Nanobody variants against virulence-associated protein A

A glutamate on a helix of bacterial virulence-associated protein A sits amid the hydroxyl groups of a nanobody, beside a patch of hydrophobic target residues. All structures here are computed, as is every verdict on whether a mutation strengthens, weakens or maintains binding; nothing is measured.

Target sequence: MPMKNPPHPGDLIKTEVVEALGLNVSKAAEILKVRRATLSDLLNGKAALTPDMALRIEKAFGPDMDHLLRMQLAYDVARTRKHARDISVKRYIPA

Starting nanobody: QVQLVESGGGLVQAGGSLRLSCAASGFTRKPVYMAWFRRAPGKEREFVAAISSFVGRTYYADSVKGRFTISRDHAKNTVSLQMNSLRPEDTAVYYCAALFSLFREGFKAEDVDYWGQGTRVTVSA

Computed backbone of the complex, before any changes:
């Protein structure tokens, strides 16, 4: 069964972590010790969740780094499969 | 195998209280939300309450705000629904639900990934 269009993990971090804790982007970036623009790009789906950022979120706010990165993987897999026809690579057939 | 097992249903008089519990097992990865839905006789399943697995943000249907409280117990891997000030209109089968989807425009039954079998709640006048 084809996978549903999984959300960008930034969407969930925005609503279920940052907003849920009553933080704005500037304060959350300060707590995570990252640039505001870096966090904003993640929360708006413009940048991928990196392992470094996932660990910062786990340390500061609690959500498991592994859980967050698995959501990023699901997002990346779904996006890649949507443009699979644009990648012209043939199956290797041994002699 | 994923299993959601509800308990705590029963018969109660209007104005009374009940506490429902949902034991979750068999998940290979955590759901994004755990939720309660209910189905009254002759009606479709409707959203009651949800709790996020991240920092525990809670959501309630307008009809139950201030009367129902959803909570979770990390140690027992359970989700509970405390129902106070019950009304006959709360009579329904209550279902535990797990969702892996992003919350956007409310919690809809069609977006639920796993359902429990339900526990019956009857509120007499």

Residues are numbered sequentially along each chain, not by an antibody scheme. Each variant is built on and compared with the reference, the best design so far. All mutations are in the binder.

What does Y59E do in CDR2? Prediction: it destabilizes the complex. Binder Y59 forms a hydrogen bond with that helical glutamate, target E16, whereas the variant cannot be placed reliably on the target. Glutamate removes the donor and probably brings like charges together. The starting design remains the reference.

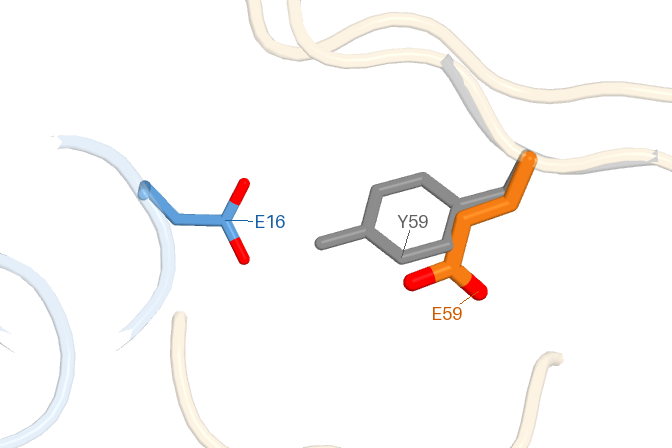
Y59E laid onto the reference pose near target E16, with the old side chain gray, the new one orange and target residues blue. Dashes in these pictures mark polar contacts in a single prediction; only those that persist from model to model count as bonds in the text.

How do K30P in CDR1 and V55I in CDR2 fare together? Prediction: the pair is expected to reduce affinity. Binder K30 makes a salt bridge with target D64 and a backbone hydrogen bond to target H67, while binder V55 rests against target V17, L21 and P63. The variant's binding geometry is uncertain. Proline cannot supply the salt bridge, but either mutation could be responsible, and neither is kept.

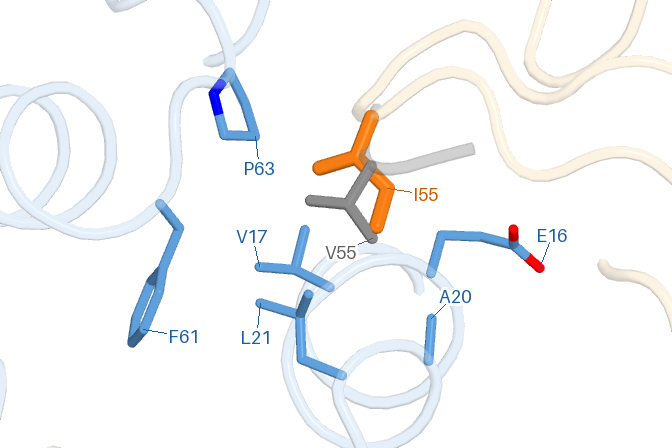
V55I among target E16, V17, A20, L21, F61 and P63.

What follows from L102P and F103P in CDR3? Prediction: together they stabilize the complex. Binder L102 only grazes target P7, whereas P102 lies against both P7 and L12. Position 103 has no lasting contact before or after. Closer packing and a stiffer loop are plausible reasons, though the two contributions cannot be separated. Both prolines enter the reference.

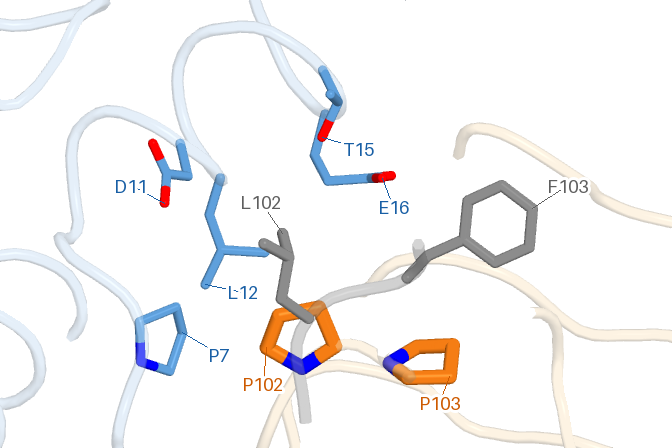
L102P and F103P with target P7, D11, L12, T15 and E16.

What happens with S52D in CDR2 and S101A in CDR3? Prediction: affinity is expected to fall sharply. Binder S52 touches and hydrogen-bonds to target E16, and binder S101 brushes target M3 and P7. No dependable arrangement emerges for the variant. Repulsion between the new aspartate and E16 is a reasonable suspect, although S101A may contribute. The reference stands.

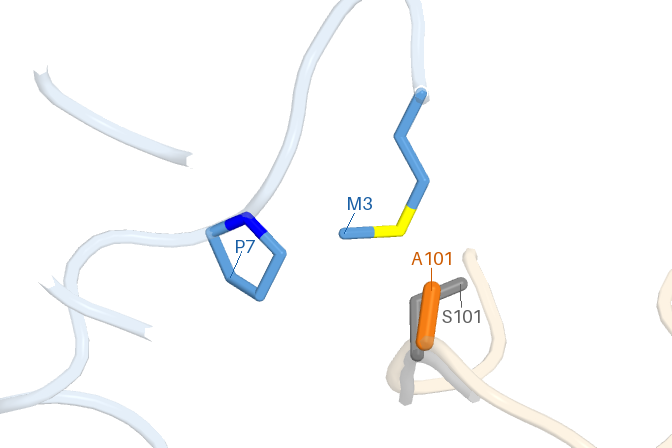
S101A overlaid on the reference pose beside target M3 and P7.

How does R57G in CDR2 affect binding? Prediction: it greatly destabilizes the complex. Binder R57 hydrogen-bonds to the backbone of target T15, pairs with the charge of E19 and leans on A20. Glycine has no side chain for any of these jobs, which may explain why the variant finds no convincing position. Arginine stays.

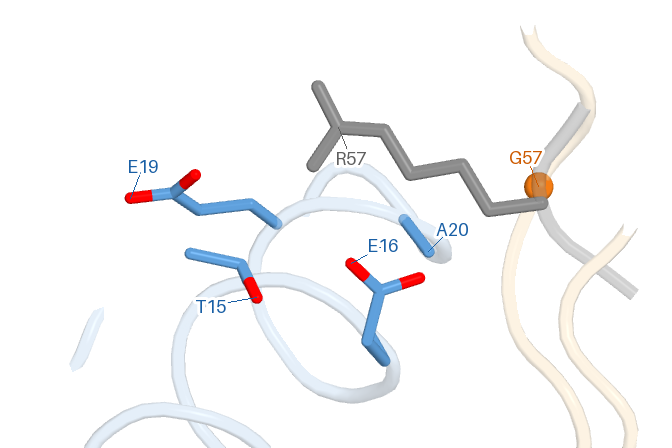
R57G superimposed on the reference pose, with target T15, E16, E19 and A20.

What about D113Y in CDR3? Prediction: this mutation is expected to enhance affinity. Binder D113 has no persistent partner on the target. Y113 hydrogen-bonds to the backbone of target M1 and packs against M1 and M3. An aromatic ring suits methionine's flexible, nonpolar side chain, and seems to extend the interface along the target's N-terminus. Y113 is carried forward.

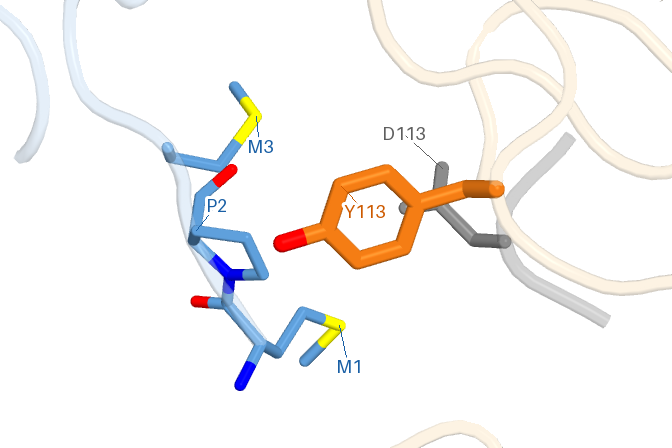
D113Y beside target M1, P2 and M3.

How do K30P and V55I behave on this updated reference? Prediction: they again destabilize the complex. Binder P30 still touches target H67 but loses the hydrogen bond to it and the salt bridge with D64, consistent with proline lacking both a backbone NH and a charge. Binder I55 keeps valine's contacts and adds target A20. The lost polar contacts may outweigh that addition, but neither mutation is tested alone. Both are set aside.

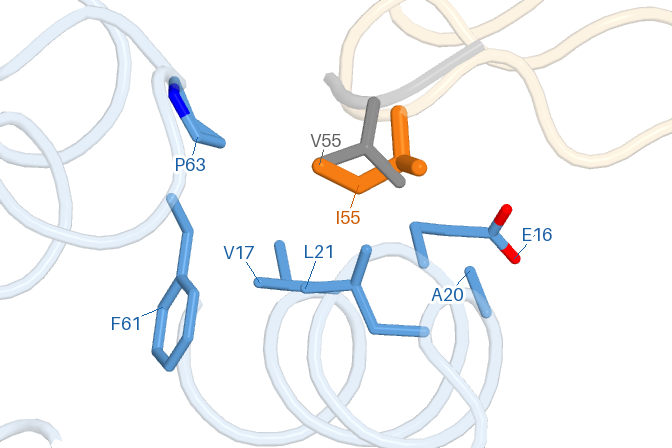
V55I with target V17, A20, L21, P63 and their neighbors.

What is the effect of F100Y in CDR3? Prediction: affinity stays about the same. Either ring lies against target M3, and the added hydroxyl gains no partner on the target, so the ring appears to do the work. The reference keeps F100.

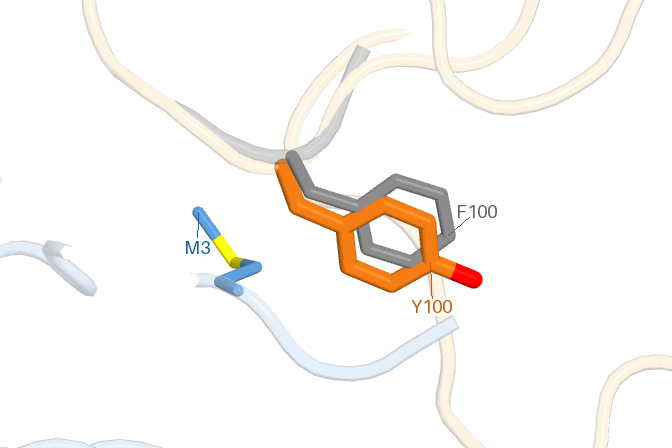
F100Y next to target M3.

How does the complex respond to V55Y? Prediction: it is destabilized. Binder Y55 retains target V17 and L21, trades P63 for F61 and hydrogen-bonds to the F61 backbone. The nanobody shifts, so that its R104 gains a hydrogen bond to the backbone of target N5 while its K30 loses all contact with target D64 and H67. The large ring apparently fits only at a cost elsewhere, and V55 is retained.

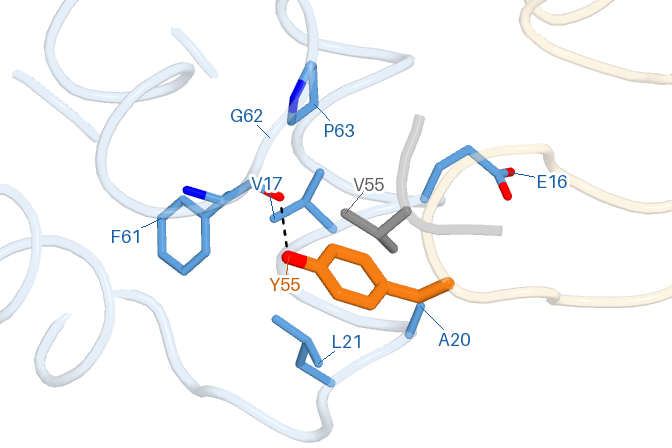
V55Y amid target V17, L21, F61, P63 and nearby residues.

What does Y113R change? Prediction: it leaves affinity roughly level. Binder R113 preserves the hydrogen bond to the backbone of target M1 but gives up packing against M1 and M3. This suggests that reaching the backbone may matter more than having a ring. Y113 remains in the reference.

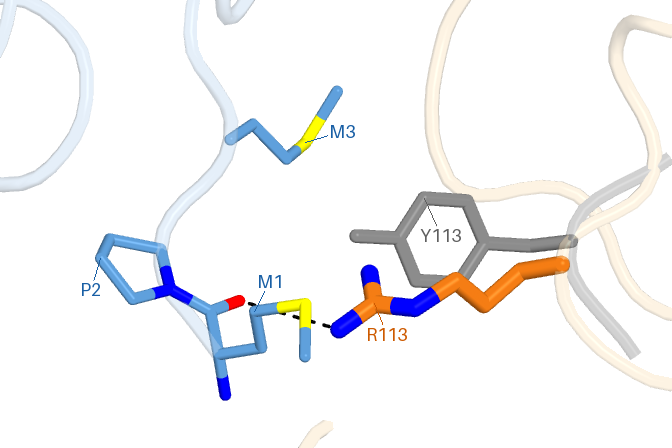
Y113R near target M1, P2 and M3.

How does R57H fare? Prediction: it is expected to reduce affinity severely. Histidine still touches target A20 but loses the hydrogen bond to the T15 backbone, and binder S52 stops packing against target E16. Shorter and mostly neutral, histidine probably lacks the reach and charge that suit this acidic helix. It is not adopted.

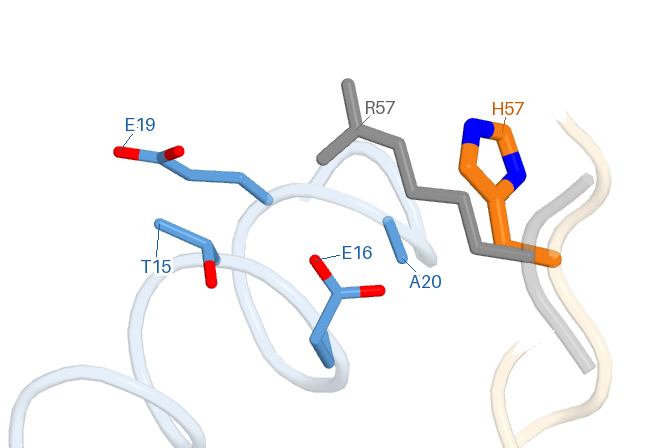
R57H alongside target T15, E16, E19 and A20.

What comes of Y33K in CDR1? Prediction: the complex is strongly destabilized. Binder Y33 both covers target E16 and hydrogen-bonds to it, while the lysine variant has no trustworthy placement. An opposite charge seems a poor substitute for a ring that holds its hydroxyl in position. The reference is unchanged.

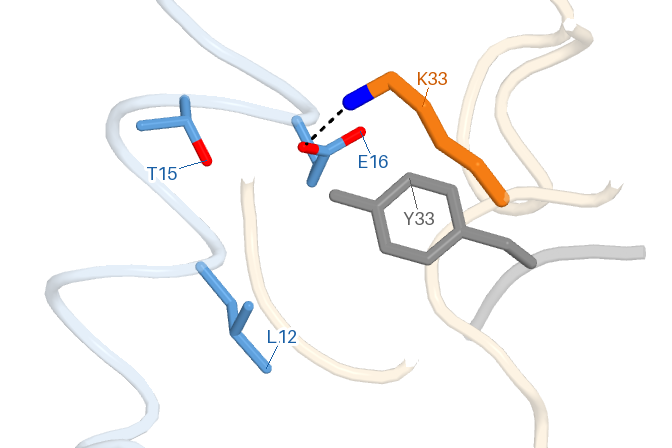
Y33K with target L12, T15 and E16.

What if S52K is combined with S101H? Prediction: a large loss of affinity. In the reference, binder S52 sits against target E16 and binder S101 against target P7. The variant's contacts cannot be assigned with confidence. Both replacements are bulkier than serine, so crowding at either site is possible, and both are dropped.

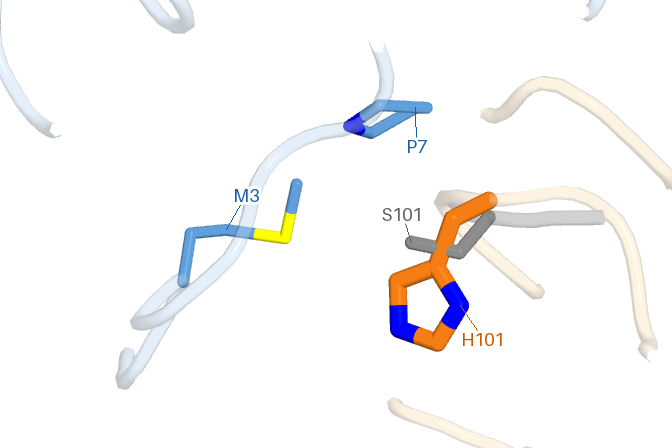
S101H placed on the reference pose near target M3 and P7.

What does S52N do on its own? Prediction: it destabilizes the complex greatly. Serine fits against target E16, but with asparagine no clear binding mode is found. Asparagine is neutral and can donate hydrogen bonds, so size or geometry is the likelier problem. S52 stays.

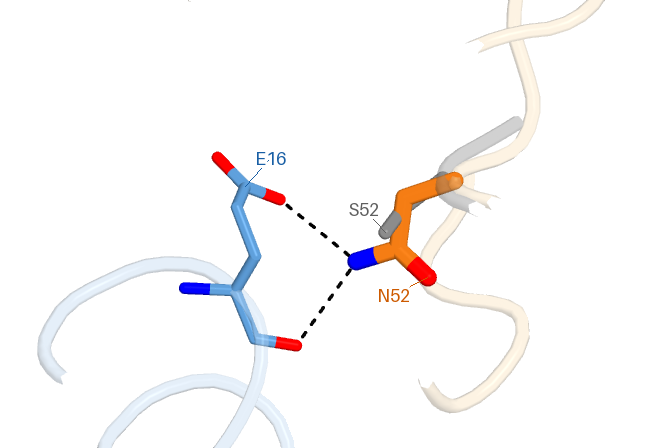
S52N beside target E16.

How do S52L and Y113F perform together? Prediction: they are expected to reduce affinity steeply. Leucine puts nonpolar bulk where binder S52 meets target E16, and phenylalanine removes the hydroxyl from the ring contacting target M1 and M3. With no reliable structure, the blame cannot be divided, although every variant that enlarges residue 52 has fared similarly. Neither mutation is kept.

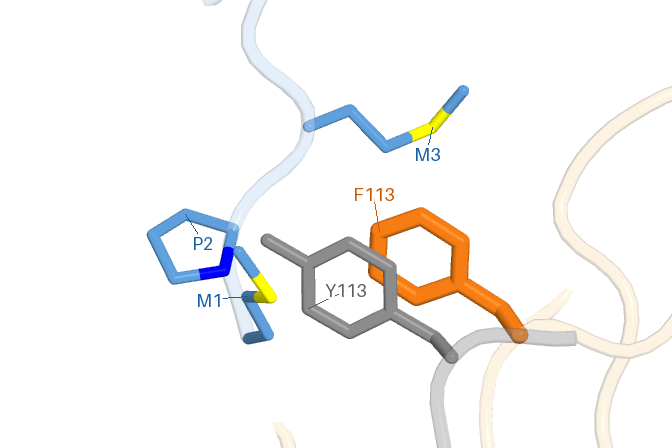
Y113F with target M1, P2 and M3.

What results from R29L in CDR1? Prediction: it stabilizes the complex substantially. Binder R29 makes no sustained contact, whereas L29 nestles against target R70 and M71. Binder V32 and F100 also gain contact with M71, and binder Y33 with target L12. In exchange, binder K30 loses its salt bridge with target D64, and binder F54 leaves target H67 and M71. Leucine plausibly suits the methionine and the hydrocarbon stem of R70 while removing a nearby like charge. This variant becomes the reference.

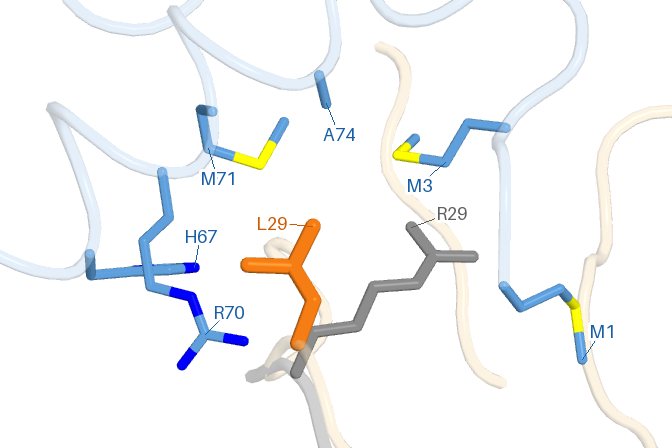
R29L with target H67, R70, M71, A74, M1 and M3.

The best design overall carries R29L, L102P, F103P and D113Y, and is predicted to bind far more strongly than the start, with a confidently modelled interface.

Final nanobody: QVQLVESGGGLVQAGGSLRLSCAASGFTLKPVYMAWFRRAPGKEREFVAAISSFVGRTYYADSVKGRFTISRDHAKNTVSLQMNSLRPEDTAVYYCAALFSPPREGFKAEDVYYWGQGTRVTVSA

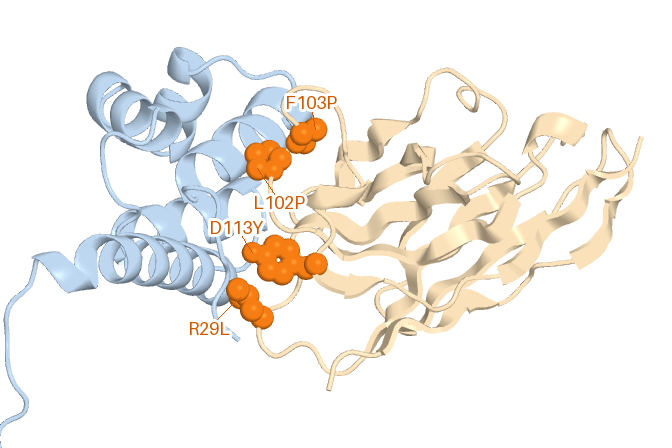
The final complex, with the target pale blue, the binder pale orange and side chains that differ from the start as orange spheres.

The predictions favor a binder that surrounds target E16 with hydroxyls from Y33, S52 and Y59, and reaches target T15 and E19 with the long, positive R57. Beside this polar center, binder F54 and a compact V55 cover the hydrophobic patch around target L12, V17, L21 and P63. Nonpolar L29, V32 and F100 gather around target M71, with tyrosine tolerated at 100 in the setting tested. In CDR3, the models prefer the proline pair at 102 and 103, and a long hydrogen-bond donor such as tyrosine or arginine at 113, although Y113 retains only its contact with target M3 in the final complex. They disfavor acidic residues facing E16, larger side chains at 52, lysine at 33, shorter residues at 57, tyrosine at 55, and proline at 30 combined with isoleucine at 55.